User: The target is a Sel1 repeat family protein from Pseudomonadota, and the starting design is a 64-residue minibinder.

Target: MAFTDVETAEAHAAADSNDPTGEDLCKLGLLYSTGQCGVVDYVEAHKWFNLAALMGSEPAKHYRRELSGEMDGEQIAAAQRAAREWLSTRH

Starting binder: MSEKEKIVKELLKLYEKKDVEGVIKYVKEQGIKNEGILSAIKFGASDPDMLAIQLKANLKEFLK

Predicted starting complex, target first:
Amino acid sequence: MAFTDVETAEAHAAADSNDPTGEDLCKLGLLYSTGQCGVVDYVEAHKWFNLAALMGSEPAKHYRRELSGEMDGEQIAAAQRAAREWLSTRH
Amino acid sequence: MSEKEKIVKELLKLYEKKDVEGVIKYVKEQGIKNEGILSAIKFGASDPDMLAIQLKANLKEFLK
Repeated sequence: MAFTDVETAEAHAAADSNDPTGEDLCKLGLLYSTGQCGVVDYVEAHKWFNLAALMGSEPAKHYRRELSGEMDGEQIAAAQRAAREWLSTRH
Repeated sequence: MSEKEKIVKELLKLYEKKDVEGVIKYVKEQGIKNEGILSAIKFGASDPDMLAIQLKANLKEFLK
């Protein structure tokens, strides 16, 4: 079952909020890793799982590890850069 | 071996001993400013296996 455009927009809005939760960010990672947002993007998914894990999401650590097995080192490094950039651009 | 290669090998060595606090202290003591290493520690500190994966993933870029 695919996520709706509304559910996808709600996940992105939660991530842009002042106080996103690890659960919010983990949902975003799942949208991109499964293609439920309309696109499969492992680098984007890994980025969101990194951020979710940082914010205390234990499921995100599991999903990140699984996804890393499908990615090469350049993709993993790109996801880390994207996560770092997202954090630095907050506020 | 370059100074950067020594840093990465020491960090991985500390991690293989499951000494996550030692990894963090080493980075702080060496004054390491590399964003790739700092990010790998930030995102991997609570997940030791992912820390090693993320450090290795950054090796080429850090050394270049």

How does this design sit on the target?

Reply: It has no reliable placement, so none of its contacts can be trusted. Every structure and binding verdict here comes from prediction, with nothing measured. Each round compares a binder mutation with the reference, the best design so far, beginning with this one.

User: What does Q54→N do, in the binder's helix 4?

Reply: Predicted affinity stays about level. The asparagine, one methylene shorter than glutamine, rests against target Q80 and hydrogen-bonds to it. The starting design offers no dependable contacts for comparison, and it remains the reference.

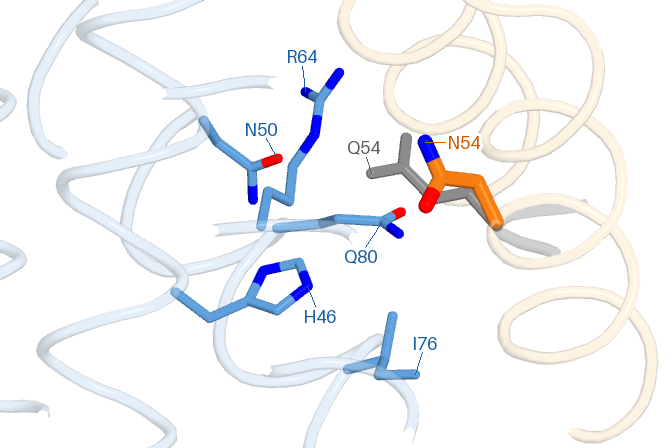
Q54→N with target H46, N50, R64, I76 and Q80, showing the old side chain in gray, the new one in orange and target residues in blue. The close-ups each come from a single predicted structure, whose polar contacts are dashed; the text follows the consensus of the predictions, so the two can differ.

User: And D47→V, in the loop before that helix?

Reply: It ranks worse. A negative charge gives way to a branched hydrophobic group, but neither version has a trustworthy position on the target, so contacts cannot explain the drop.

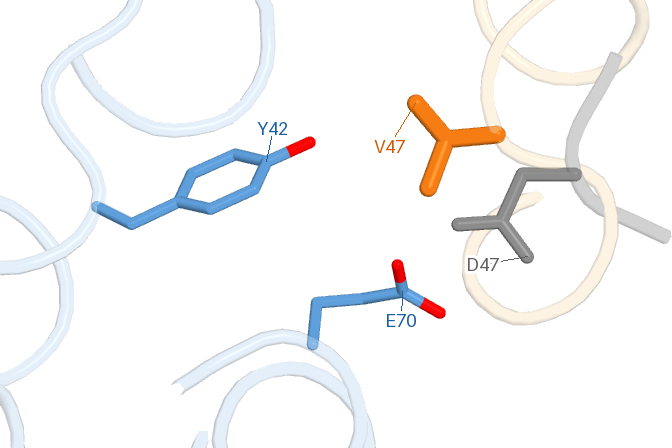
D47→V with target Y42 and E70, the old binder laid onto the new pose.

User: How does I53→F fare, in helix 4?

Reply: It comes out behind in the prediction. The placement is uncertain with either isoleucine or the larger aromatic ring, which leaves the cause open. I53 stays.

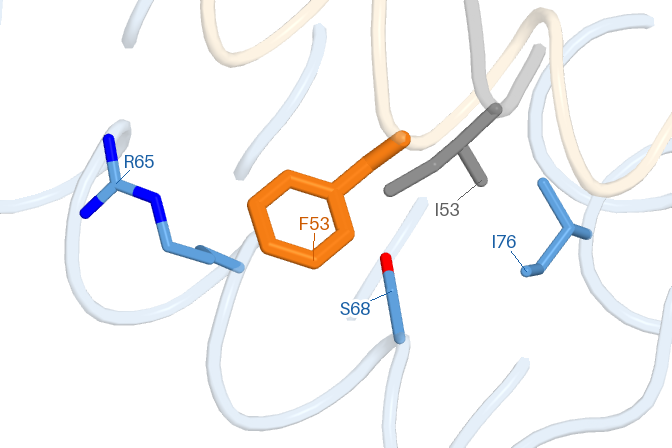
I53→F with target R65, S68 and I76.

User: What about M50→Q, in the same helix?

Reply: Predicted affinity rises. The binder now takes a definite position, with its Q50 lying against target R64 and hydrogen-bonding to target R64 and S68. Glutamine has roughly methionine's reach but ends in an amide that can donate and accept hydrogen bonds, which probably suits this polar patch. M50→Q is carried forward.

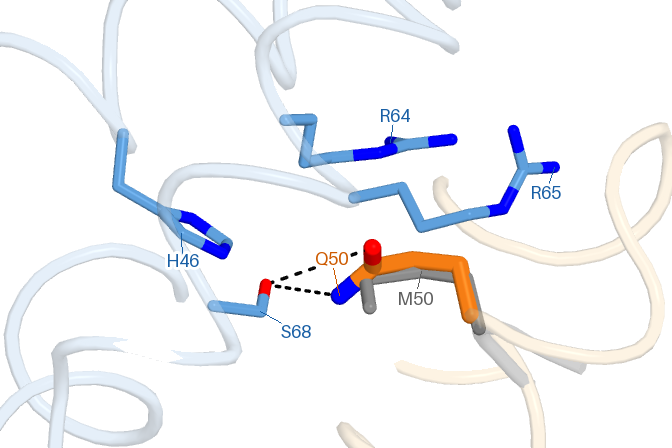
M50→Q with target H46, R64, R65 and S68.

User: On that background, what happens with I53→T?

Reply: This is expected to be a weaker binder. Isoleucine sits against target S68 and I76, whereas the smaller, polar threonine only grazes I76, suggesting that the site needs more hydrocarbon. Elsewhere, binder Q54 gains packing against target Q80, but binder S39 loses its packing there and binder K42 leaves target L87. The reference keeps I53.

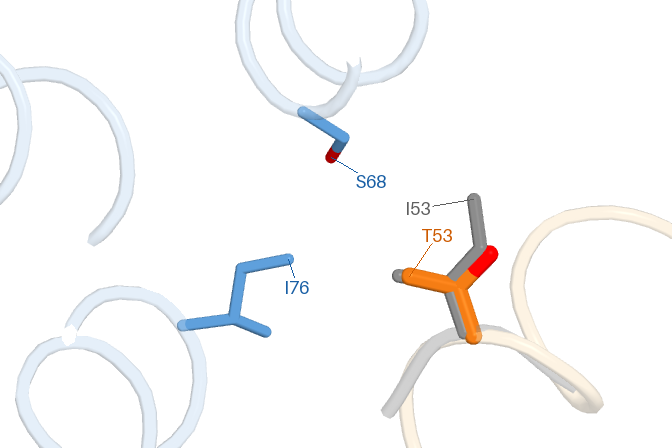
I53→T with target S68 and I76.

User: And Q54→I?

Reply: It scores below the reference. Binder Q54 hydrogen-bonds to target N50 and Q80, and with isoleucine the binder's placement becomes uncertain. Since asparagine is tolerated in the starting design, the amide may matter more here than the exact length.

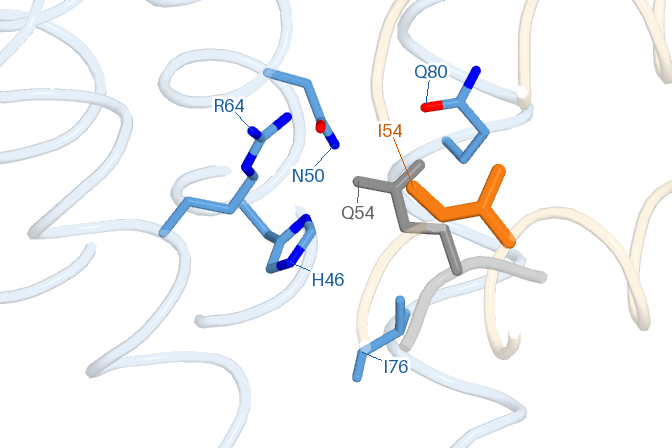
Q54→I with target H46, N50, R64, I76 and Q80.

User: What does S39→L do, in helix 3?

Reply: The prediction is essentially a tie. Serine touches target Q80 and hydrogen-bonds to target R84. Leucine gives up that bond and lies across target Q80, R81 and R84. Binder Q54 also gains packing against target Q80, while binder I53 loses target I76. The gains and losses plausibly cancel, and S39 stays.

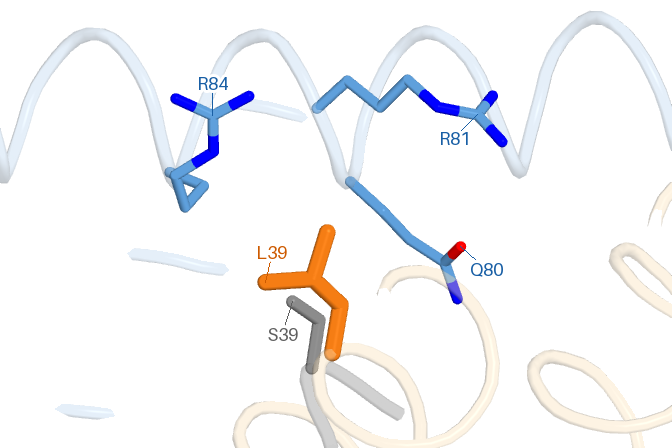
S39→L with target Q80, R81 and R84.

User: How about N58→S, in helix 4?

Reply: It comes out ahead in the prediction and joins M50→Q in the reference. Both asparagine and serine hydrogen-bond to target Q80, so the contacts alone do not account for the gain. Perhaps the smaller side chain makes that bond with less crowding.

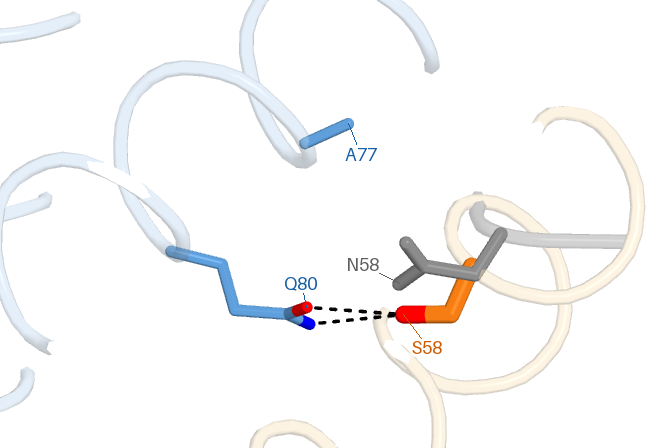
N58→S with target A77 and Q80.

User: What follows from K42→Q, in helix 3?

Reply: Predicted affinity hardly moves. Lysine leans on target L54 and L87, probably through its long hydrocarbon stem, while glutamine retains only L54. A salt bridge between binder E61 and target R81 also disappears. These losses seem to cost little, but with no gain, K42 stays.

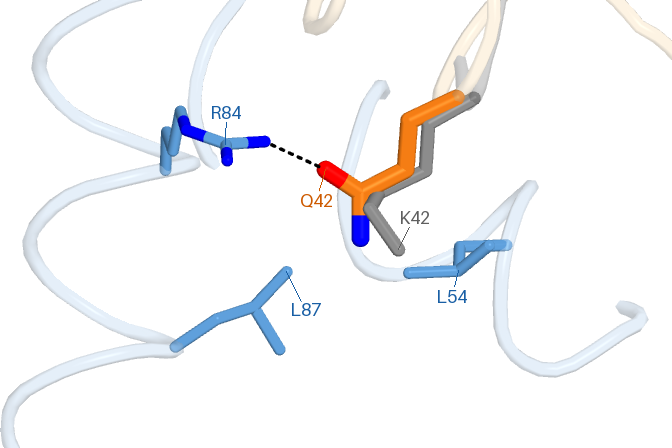
K42→Q with target L54, R84 and L87.

User: And D47→N, back in the loop?

Reply: Predicted affinity falls sharply. In the reference, aspartate forms salt bridges with target R64 and R65. Asparagine has almost the same shape without the charge, and the binder no longer docks convincingly. Together with the earlier valine result, this points to negative charge as what matters beside these arginines.

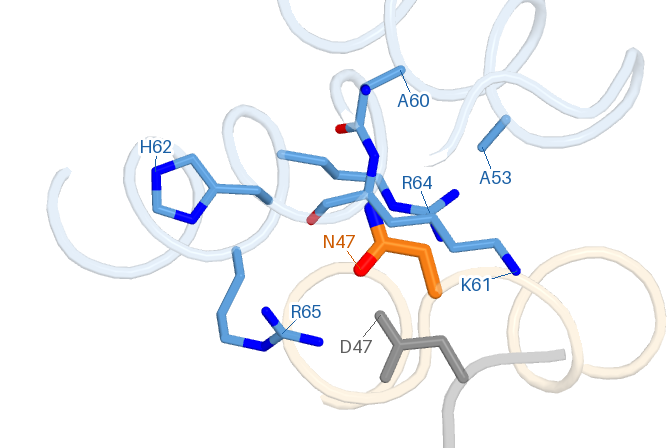
D47→N with target K61, H62, R64 and R65, the variant laid onto the earlier design's pose.

User: What about A57→M, in helix 4?

Reply: It ranks worse than the reference. Alanine nestles against target G73 and I76, while methionine keeps only G73. Glycine has no side chain and lets a neighbouring helix approach closely, so a methyl group likely fits where a long chain sits awkwardly.

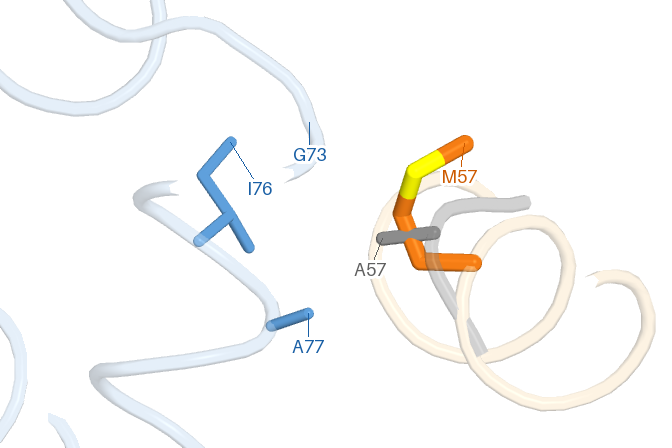
A57→M with target G73, I76 and A77.

User: How does G36→S do, in helix 3?

Reply: It scores about even. Glycine just brushes target Q80 and R84, and serine adds a hydrogen bond to Q80. A new bond need not be a net gain, because polar groups give up bonds to water to form it. The reference keeps G36.

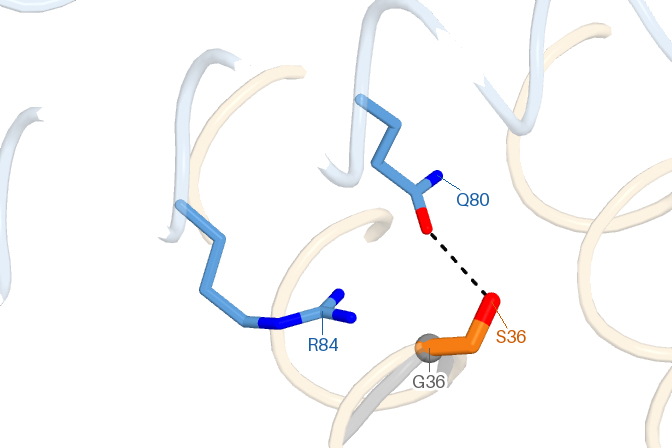
G36→S with target Q80 and R84.

User: What does S39→H do?

Reply: The variant is expected to be a much weaker binder. Serine's contact with target Q80 and hydrogen bond to target R84 give way to an uncertain placement of the whole binder. A rigid ring may be hard to accommodate between those residues.

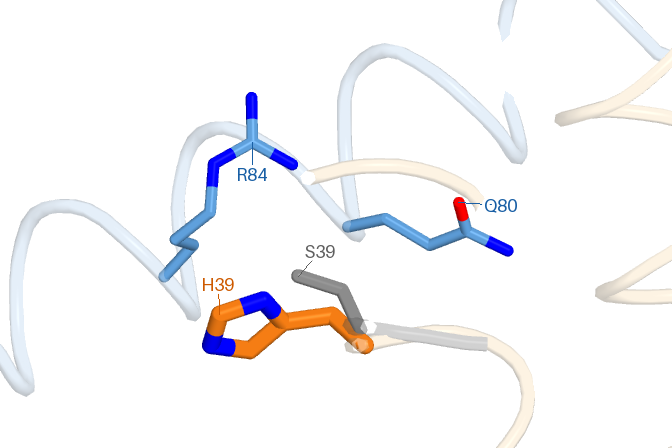
S39→H with target Q80 and R84.

User: And S39→V?

Reply: It lands far behind in the prediction. Valine still touches target Q80 and R84 but cannot make serine's hydrogen bond. Binder F43 loses its packing against target Q80, although binder Q54 gains packing and a backbone hydrogen bond there. Leucine also lacks the hydroxyl and is larger, yet ties, so neither the missing bond nor size is a sufficient explanation. Valine's branching right beside the backbone may be the difficulty.

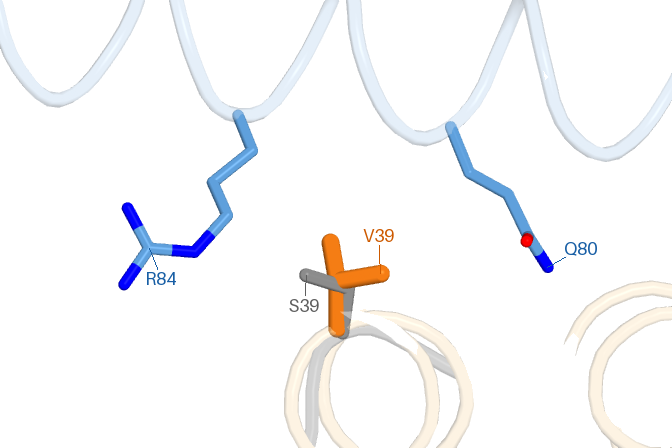
S39→V with target Q80 and R84.

User: What about S39→R?

Reply: It scores far below the reference. Serine's contacts with target Q80 and R84 are replaced by no dependable binding arrangement. Arginine would bring a long, positive side chain near target R81 and R84, so repulsion is a reasonable guess. S39 remains.

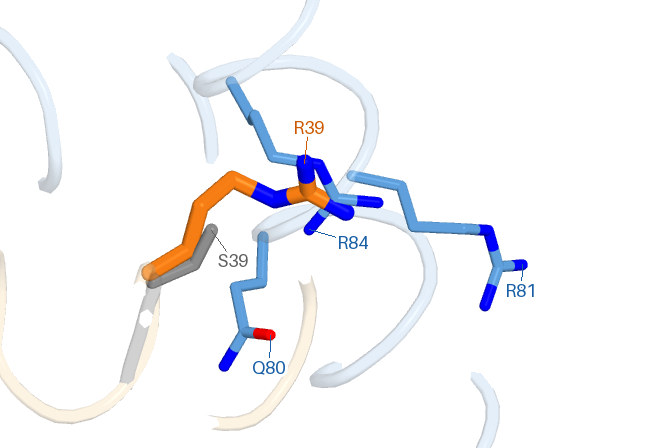
S39→R with target Q80, R81 and R84, the variant laid onto the earlier design's pose.

User: What happens with L12→K, in helix 1?

Reply: Predicted affinity rises substantially, and the mutation enters the reference. Neither residue makes a lasting contact with the target. Elsewhere, salt bridges from binder D47 to target R64 and from binder E61 to target R81 are lost, so the contacts do not explain the gain. An indirect effect on the binder's fold or surface charge is possible.

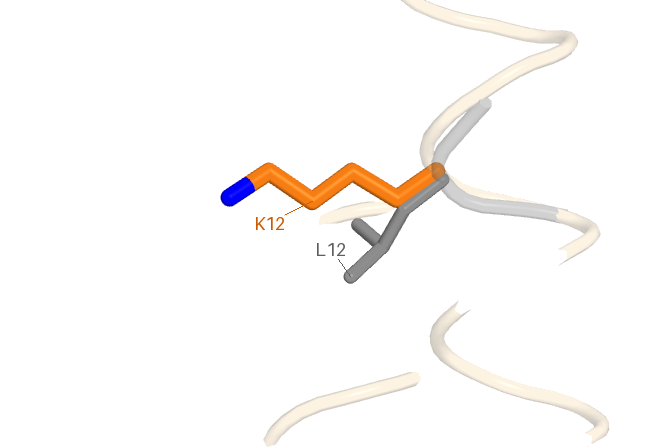
L12→K, with no target residue near enough to be drawn.

User: How does A40→Q fare, in helix 3?

Reply: It ranks far worse. Alanine only lightly touches target Q80, and with glutamine the binder has no settled position. That light contact may mark a tight space with little room for a longer polar chain. A40 stays.

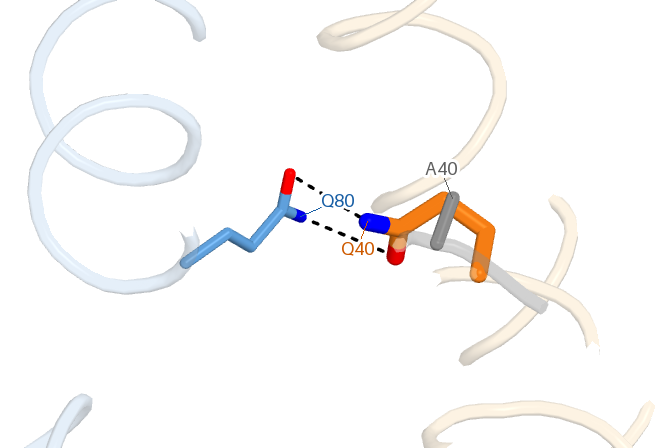
A40→Q with target Q80.

User: And I53→L?

Reply: Expected binding is about unchanged. Leucine keeps isoleucine's contact with target I76 while losing the one with target S68. With threonine and phenylalanine both behind in their rounds, a medium-sized aliphatic group against I76 seems to be what counts. The reference retains I53.

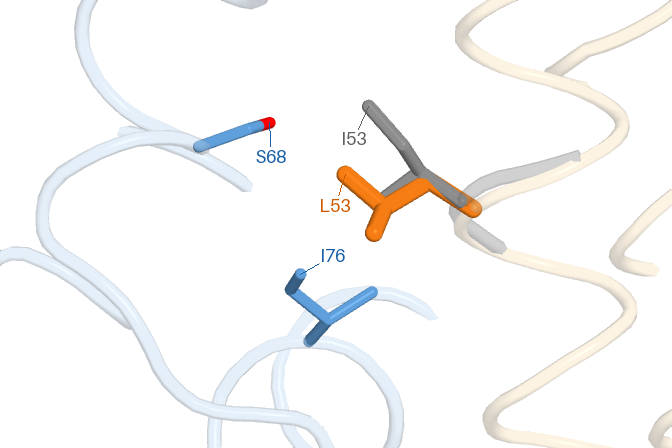
I53→L with target S68 and I76.

User: Which design is best overall?

Reply: The one carrying L12→K/M50→Q/N58→S, which ranks far better than the start and has a confidently predicted interface.

Final binder: MSEKEKIVKELKKLYEKKDVEGVIKYVKEQGIKNEGILSAIKFGASDPDQLAIQLKASLKEFLK

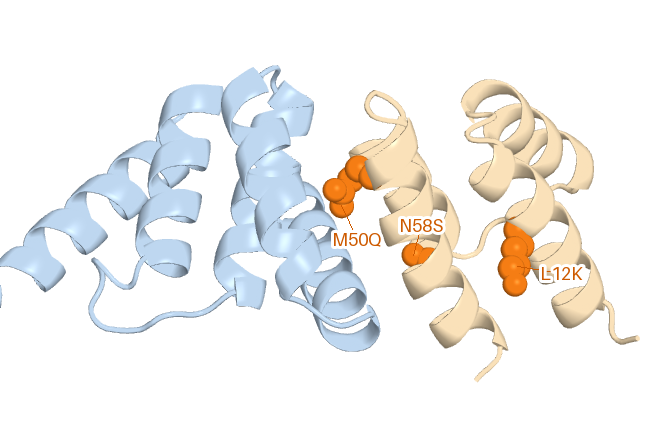
The whole final complex, with the target in pale blue, the binder in pale orange and side chains that differ from the start as orange spheres.

User: What does this target want from a binder?

Reply: The predictions favor two helices and their connecting loop laid against the target's helical face. On binder helix 3, F43 lies among target N50, L51, L54, Q80, A83 and L87 and makes a backbone hydrogen bond with target R64. Binder K42 covers target L54 and L87, and binder E35 meets target R84 through packing and a backbone hydrogen bond. F43 and E35 are never mutated, so their roles rest on the modelled structure alone.

Around them, the predictions favor matched polar groups. Binder D47 supplies a negative charge for target R65, and binder S46 hydrogen-bonds to target K61. An amide at binder position 50 reaches target R64 and S68, and another at 54 bonds to target N50 and Q80. Serines at binder positions 39 and 58 bond to target R84 and Q80, respectively. Near target I76, the binder does best with isoleucine or leucine at 53 and alanine at 57. Away from the interface, lysine is favored over leucine at binder position 12, for reasons that remain unclear.

On the binder, the predictions argue against removing the charge at 47, replacing the amide at 54 with isoleucine, placing threonine or phenylalanine at 53, or putting long side chains at 40 or 57. At 39, they tolerate leucine but strongly disfavor histidine, valine and arginine.